Biochemist: The binder covers a patch of strands and adjoining loops on the bleomycin resistance protein from the FCB group.

The target sequence is: MERAYPILRIDDYEEAKSYYIEFLGFKIDFEWRHAEDFPVYMGVSRGGLALHLSEHLGEPAGRPGAVQLQVENVLDIYEELKSKKSDMTEELIEQAWGSTELKLKDPFENQLTFTSSTPK

The starting 65-residue minibinder is: MEKLTMTIDENEILRIRDEDGEVVLEIPLYALSNFHKKLFLNDPEAVKSLMEAVRGQPVELTVEN

Predicted complex (target, then binder):
């Protein structure tokens, strides 16, 4: 079975760790640099979700990434994140076609949309 | 030592395959930072080093056309 990982561009390693690892609850599967002080390339995962993060350094801004992340229950994600950041303003959105979504923006303007089927 | 092969197709999609031919990593180079795109496009030893980090062990990487 072929595999691909969505790739998102980041511009700061420590800020990316704070958001993806500490806030979103992903774990680091690997980190890689071509040499010391070079941009990091890293893989992160949470359950069945997996992403790669490609750090840029001083290059012109490109188009931000956008990913859809299907989970079993986005309400559980929402409650977890709200408990970590009580002033979070993003809300669950129930779509007419039967999905519930939570749309987040990371510190680098990438959009992450968590989705699951609306219960019942 | 795990033996992997790499290809980069005409759309600049890098693929790494295991000995059974299964794709174990697919990287659309156009989605990377410019630094990583240029590096992986031009330096197979960097790709090998990346795969050693991904697999947590030494690998043998063969480049295919």
């Amino acid at each position: 079975m072929e595999r691909a990982y969505p790739i998102l561009r980041i511009d700061d390693y420590e800020e990316a760790k704070s958001y993806y690892i500490e806030f979103l609850g992903f774990k680091i599967d690997f980190e890689w640099r071509h040499a010391e002080d070079f941009p990091v390339y890293m893989g992160v995962s949470r359950g069945g979700l997996a992403l790669h993060l490609s750090e840029h350094l001083g290059e012109p801004a490109g188009r931000p990434g956008a990913v859809q992340l299907q989970v079993e229950n986005v309400l559980d994600i929402y409650e977890e994140l709200k408990s970590k950041k009580s002033d979070m303003t993003e809300e669950l959105i129930e779509q007419a076609w039967g999905s519930t979504e939570l749309k987040l923006k990371d510190p680098f303007e990438n959009q992450l949309t968590f989705t699951s089927s609306t219960p019942k | 030592m795990e033996k992997l092969t790499m290809t980069i197709d005409e759309n600049e999609i890098l693929r790494i395959r295991d000995e059974d031919g299964e794709v174990v990593l697919e990287i659309p180079l156009y989605a990377l930072s410019n630094f990583h795109k240029k590096l992986f496009l031009n330096d197979p030893e960097a790709v090998k080093s990346l795969m050693e980090a991904v697999r947590g062990q030494p690998v043998e990487l063969t480049v295919e056309n």

What does that surface offer?

Structural biologist: The target presents aromatic side chains at Phe30, Trp32, Phe38 and Tyr41, which meet the binder's two helices, while Arg9 and Ser54 hydrogen-bond to a binder loop. All structures and binding outcomes here are computed predictions, not measurements.

Biochemist: As a first step, does Glu26Tyr/Ile27Glu strengthen the hold?

Structural biologist: No, predicted binding gets weaker. Tyr26 removes a like-charge pairing with target Glu2, and Glu27 hydrogen-bonds to target Tyr41 and His52. However, binder residues 30 and 31 lose backbone hydrogen bonds to target Arg9, which may outweigh those gains.

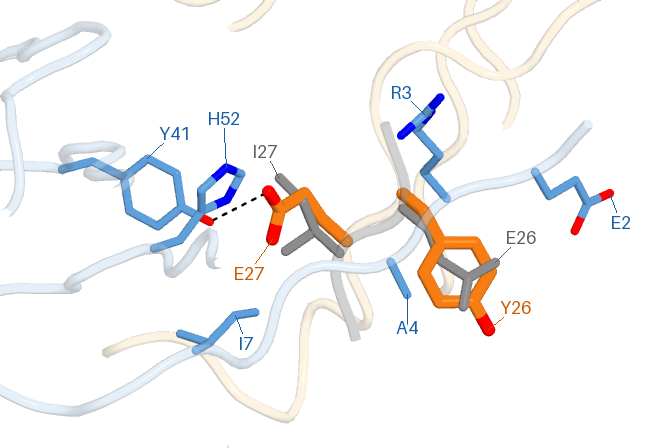
Glu26Tyr/Ile27Glu near target Glu2, Tyr41 and His52, with old side chains gray, new ones orange and target residues blue. These views use one predicted model apiece and draw its polar contacts as dashes; the discussion ignores those that don't recur across predictions.

Biochemist: Tell me if Pro28Gly/Asp43Gly compromises binding.

Structural biologist: Yes, in the model it does. Position 28 still grazes target Ile7, and position 43 loses only a marginal contact with target His34. The contacts explain little, though two glycines might loosen the binder's backbone.

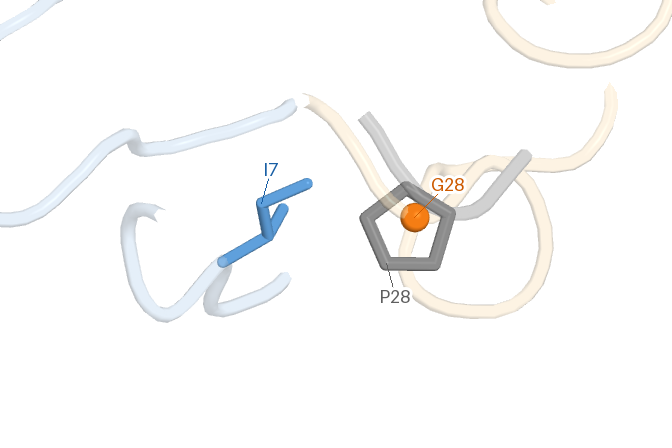
Pro28Gly beside target Ile7.

Biochemist: Does Tyr30Asp/Leu50Phe reduce the hold?

Structural biologist: No, the predicted hold becomes firmer, making this the current lead. Asp30 keeps the backbone bond to target Arg9. Phe50 retains leucine's contacts with target Trp32 and Tyr41 and also reaches Phe30. A ring plausibly fills that aromatic patch better, although either substitution could contribute.

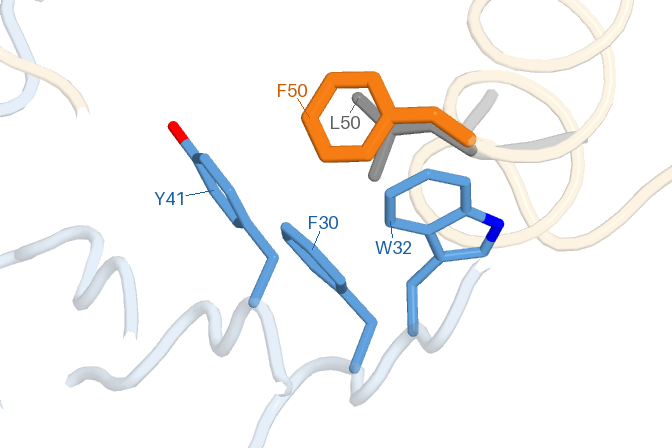
Leu50Phe with target Phe30, Trp32 and Tyr41.

Biochemist: Does Leu32Ile/Phe50Trp sacrifice binding strength?

Structural biologist: No, computed strength is about the same, so the current lead stays. Ile32 loses target Tyr41 and the backbone bond to Arg9, and Trp50 loses target Phe30. Binder Phe35 gains target Leu57, perhaps compensating.

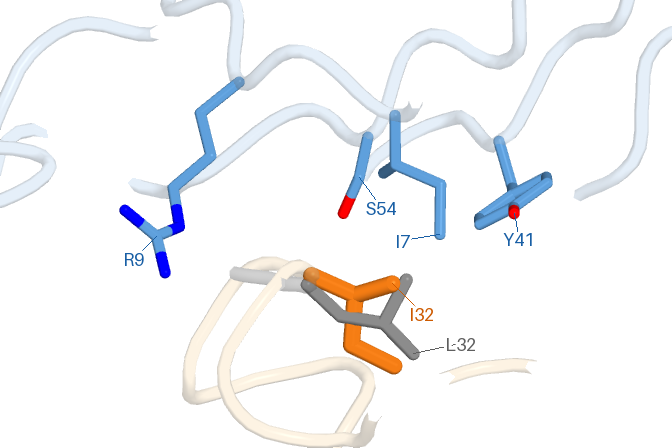
Leu32Ile with target Ile7, Arg9, Tyr41 and Ser54.

Biochemist: Suppose Ala31Tyr/Ala53Val were present. Would this be a poorer binder?

Structural biologist: No, it is predicted to be about as good, and is not kept. Tyr31 makes alanine's contacts with target Ile7 and Arg9. Val53 touches target Phe30 as well as Trp32, without evident benefit.

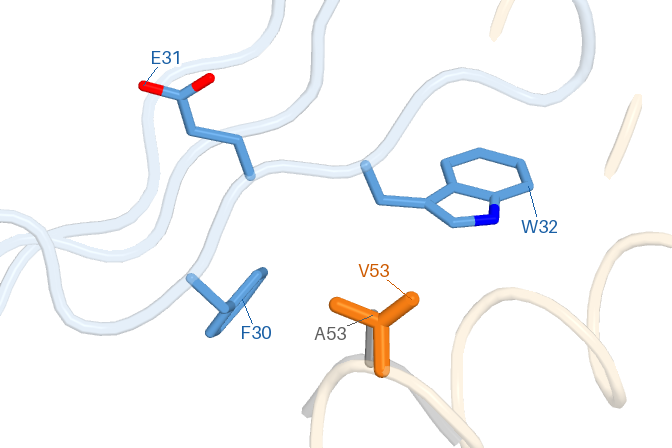
Ala53Val near target Phe30 and Trp32.

Biochemist: Does Leu39Arg/Phe50Lys strengthen the hold?

Structural biologist: No, predicted binding is far weaker, and the binder cannot be placed reliably. Leu39 and Phe50 both rested against target Trp32, so putting two charges into that hydrophobic contact is the likely cause.

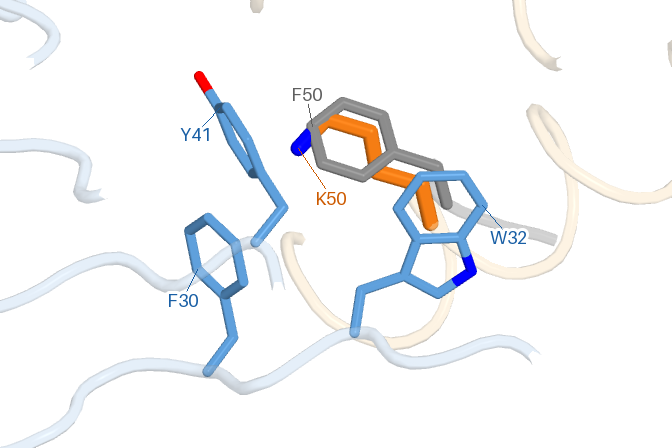
Phe50Lys with target Phe30, Trp32 and Tyr41.

Biochemist: Tell me whether Phe40Ile/Ala53Phe compromises binding.

Structural biologist: Yes, severely, according to the prediction. Ile40 loses phenylalanine's contact with target Trp32, and binder Ser49 stops packing there too. Phe53 touches only the tryptophan that alanine already reached, so its bulk may disturb the fit.

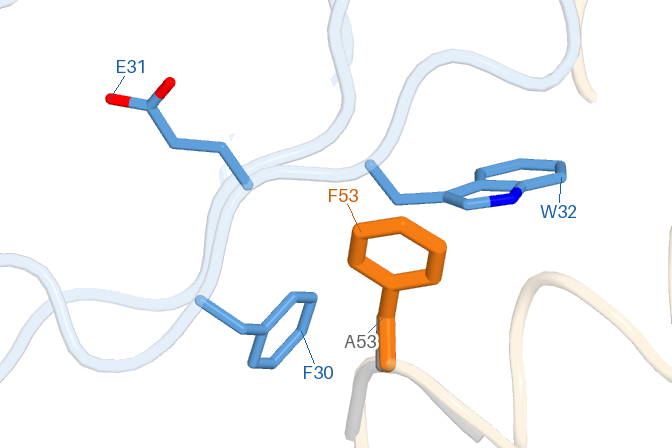
Ala53Phe near target Phe30 and Trp32.

Biochemist: Is the hold reduced by Leu39Ser/Phe50Leu?

Structural biologist: Yes, the modelled hold is reduced. Ser39 hydrogen-bonds to target His34 but leaves Trp32, and Leu50 falls short of target Phe30. One polar bond apparently cannot replace the lost hydrophobic contact.

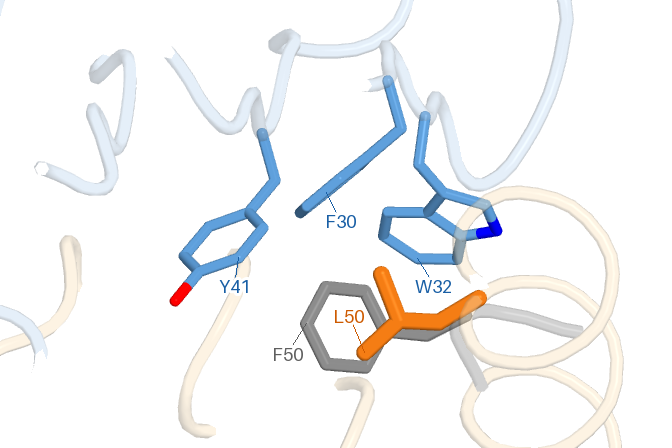
Phe50Leu with target Phe30, Trp32 and Tyr41.

Biochemist: Would Pro28Ser/Ala46Leu sacrifice strength?

Structural biologist: Yes, predicted strength falls sharply. Ser28 loses a faint contact with target Ile7, while Leu46 meets target Trp32 and His34 just as alanine did. That hardly explains the drop, though crowding at 46 or losing proline's rigidity might.

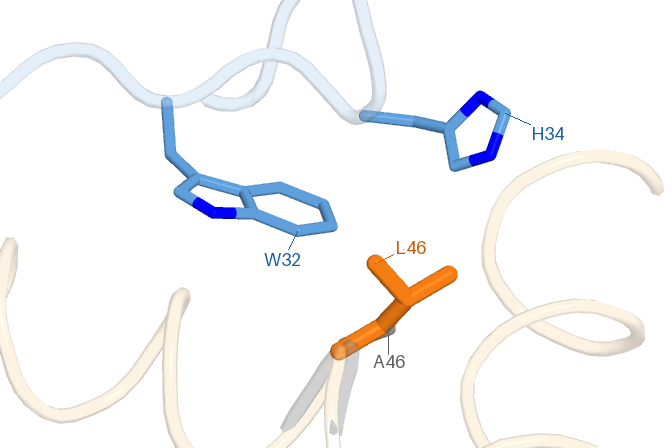
Ala46Leu against target Trp32 and His34.

Biochemist: With Leu39Asp/Ala46Lys, would it become a poorer binder?

Structural biologist: Yes, a much poorer one in the model. Asp39 hydrogen-bonds to target His34 but gives up Trp32, and Lys46 brings a long, charged side chain against both, probably a poor match for the tryptophan. Two backbone bonds to target Arg9 also disappear.

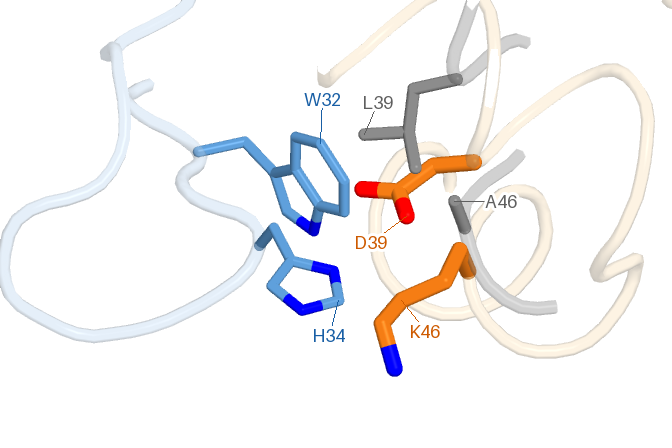
Leu39Asp/Ala46Lys with target Trp32 and His34.

Biochemist: Does Asn34Asp/Phe35Tyr strengthen the hold?

Structural biologist: Yes, it strengthens predicted binding and joins the current lead. Tyr35 keeps target Phe38 and Pro39 and extends to Leu57, which may help anchor the first helix. Position 34 merely shifts from brushing target Glu59 to brushing His56, but this step cannot separate the two effects.

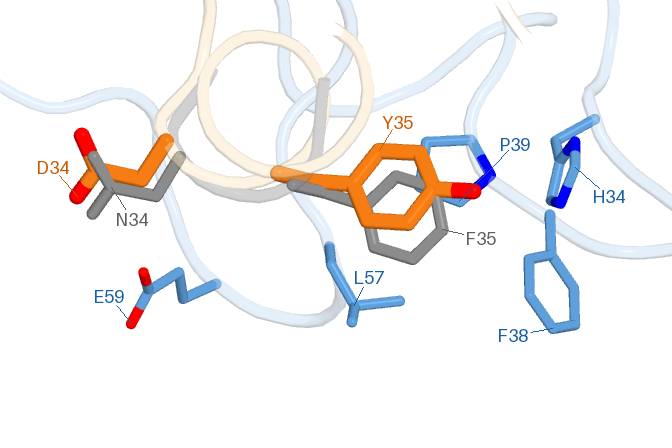
Asn34Asp/Phe35Tyr near target Phe38, Pro39, Leu57 and Glu59.

Biochemist: Tell me if Val24Met/Leu39Phe compromises binding.

Structural biologist: Yes, computed binding suffers. Met24 loses a slight contact with target Arg3. Phe39 keeps target His34 but trades Trp32 for Phe38, which binder Tyr35 no longer packs against. The ring may be competing with its neighbor.

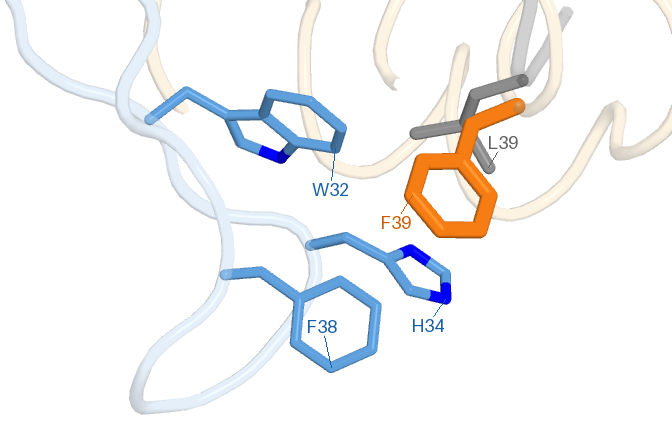
Leu39Phe with target Trp32, His34 and Phe38.

Biochemist: Does Leu39Phe/Val54Phe loosen the hold?

Structural biologist: Yes, greatly, in the prediction. Phe54 adds target Tyr5 and His52 to valine's contact with Phe30. Yet Phe39 again abandons target Trp32, and binder Tyr35 loses target Leu57, suggesting that the larger rings unsettle the fit.

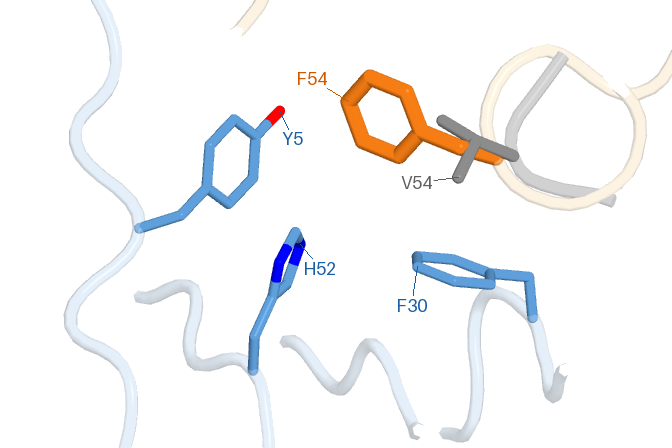
Val54Phe with target Tyr5, Phe30 and His52.

Biochemist: Is strength sacrificed with Glu22Lys/Pro28Ala?

Structural biologist: Yes, predicted strength drops. Only tenuous contacts with target Met1 and Ile7 vanish. Every pair replacing binder Pro28 has fared worse, so the proline may support the binder's shape, though it is never changed alone.

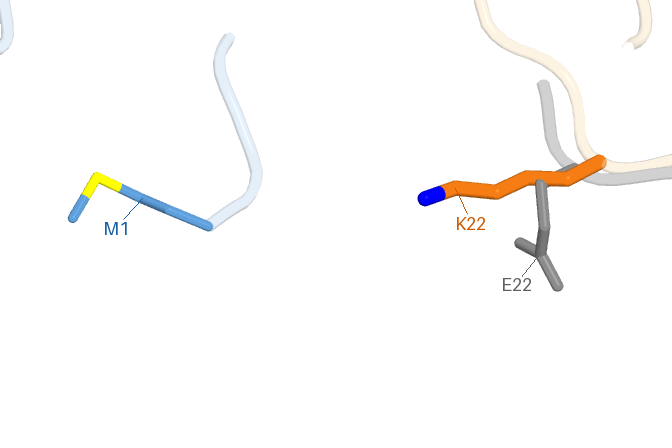
Glu22Lys near target Met1.

Biochemist: Suppose it carried Val23Lys/His36Arg. Would it bind more poorly?

Structural biologist: Yes, far more poorly, the model says. Lys23 leaves the target's N-terminus. Arg36 keeps the hydrogen bond to target Ser54 and bonds to the backbone of Pro39 and Val40, but loses histidine's packing on Pro39 and Ser54. Binder residues 30 to 32 all lose their backbone bonds to target Arg9, so the longer side chain may displace that loop.

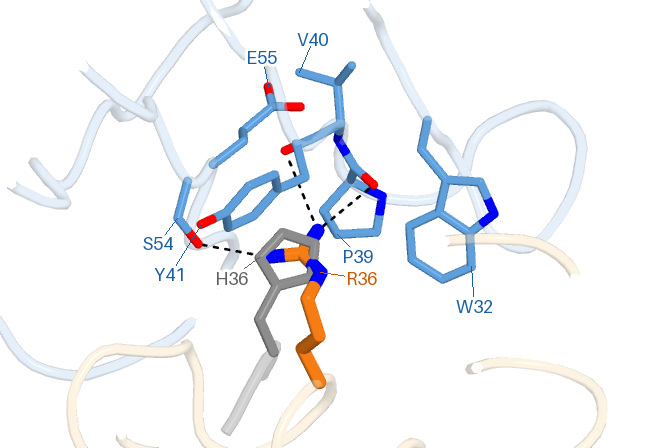
His36Arg with target Pro39, Val40, Tyr41 and Ser54.

Biochemist: Does Ala31Gly/Lys37Arg strengthen the hold?

Structural biologist: Yes, predicted binding improves, and this becomes the current lead. The reason is unclear: Gly31 only skims target Ile7 and Arg9, where alanine packed and hydrogen-bonded, and neither residue at 37 touches the target consistently. Binder Phe40 gains target Tyr41, which could reflect a subtle repositioning.

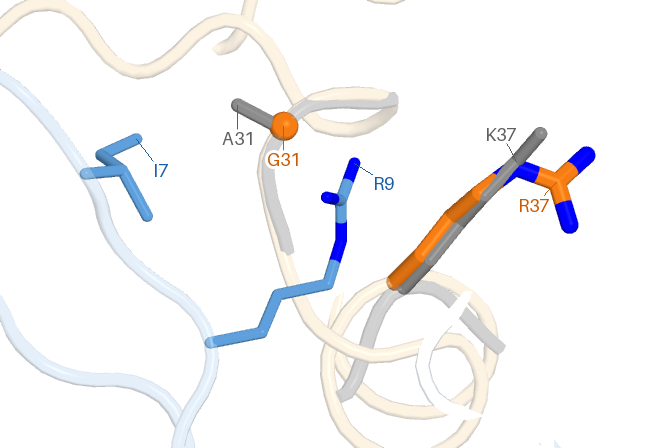
Ala31Gly/Lys37Arg with target Ile7 and Arg9.

Biochemist: Tell me whether Val23Thr/Leu39Phe compromises binding.

Structural biologist: Yes, the computed loss is large. Thr23 loses valine's contact with target Glu2, and Phe39 once more swaps target Trp32 for Phe38. Binder Tyr35 and Phe40 lose target Leu57 and Tyr41, respectively, suggesting that the first helix sits less well.

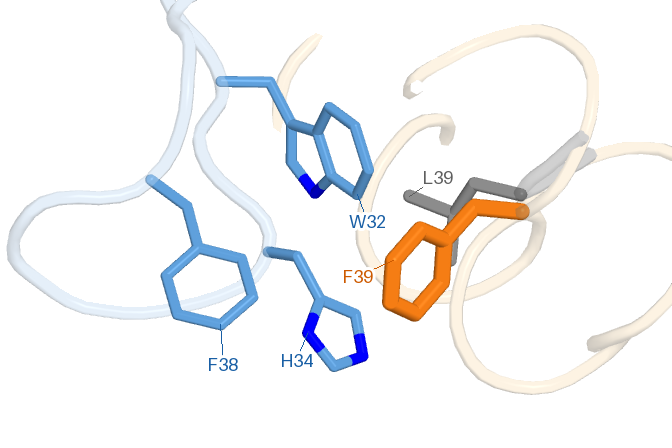
Leu39Phe beside target Trp32, His34 and Phe38.

Biochemist: Does Glu22Met/Phe50Ile reduce the hold?

Structural biologist: Yes, the predicted hold is much reduced. Met22 packs against target Met1, but Ile50 keeps only target Trp32, losing Phe30 and Tyr41. Binder Phe40 also loses that tryptophan. Isoleucine is hydrophobic but seems too short to span the patch.

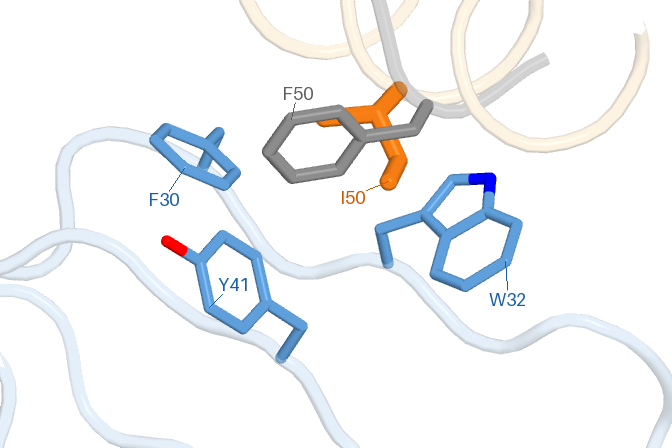
Phe50Ile with target Phe30, Trp32 and Tyr41.

Biochemist: Does Val24Trp/Tyr35Ser sacrifice strength?

Structural biologist: Yes, modelled strength declines. Trp24 makes no lasting contact, whereas valine grazed target Met1 and Arg3. Ser35 still touches target Phe38 and Pro39 but loses Leu57 and a backbone bond to Glu59, consistent with a large ring being useful here.

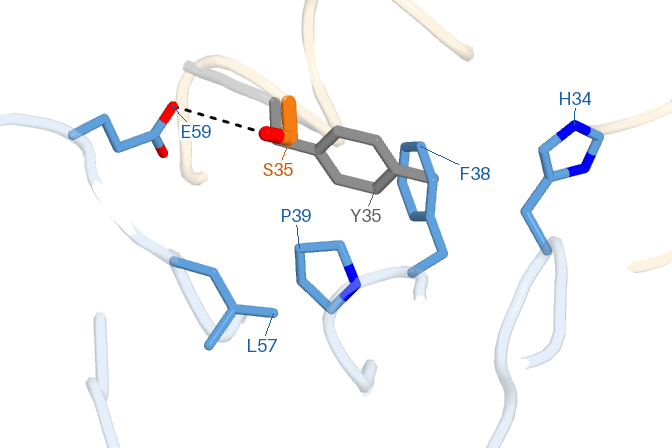
Tyr35Ser near target Phe38, Pro39, Leu57 and Glu59.

Biochemist: Which design comes out best overall?

Structural biologist: The one carrying Tyr30Asp/Ala31Gly/Asn34Asp/Phe35Tyr/Lys37Arg/Leu50Phe. It is predicted to bind far better than the start, with a confidently modelled interface.

Its sequence is: MEKLTMTIDENEILRIRDEDGEVVLEIPLDGLSDYHRKLFLNDPEAVKSFMEAVRGQPVELTVEN

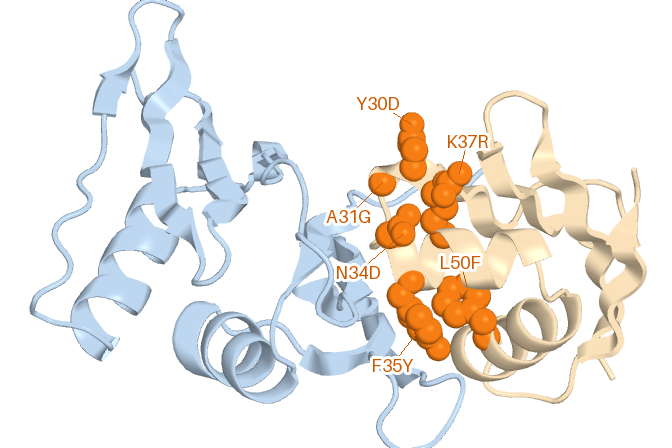
The final complex, with the target pale blue, the binder pale orange and side chains that differ from the start as orange spheres.

Biochemist: So what does this target want from a binder?

Structural biologist: Since substitutions come in pairs, single-position preferences are inferences. The predictions favor a close, largely hydrophobic fit around target Trp32, supplied by binder Leu39, Phe40, Ala46, Ser49, Phe50 and Ala53. They favor leucine at 39, small residues at 46 and 53, and an aromatic at 50, where phenylalanine also reaches target Phe30 and Tyr41.

Nearby, they favor binder Tyr35 against target Phe38, Pro39 and Leu57, His36 and Ser33 hydrogen-bonding to target Ser54, and backbone bonds from Asp30 and Leu32 to target Arg9. Binder Pro28 looks worth keeping despite its scant contact.

They disfavor charges beside target Trp32, phenylalanine at binder position 39, and extra bulk at 36, 46 or 54. New contacts seem to offer little when they cost the packing around that tryptophan.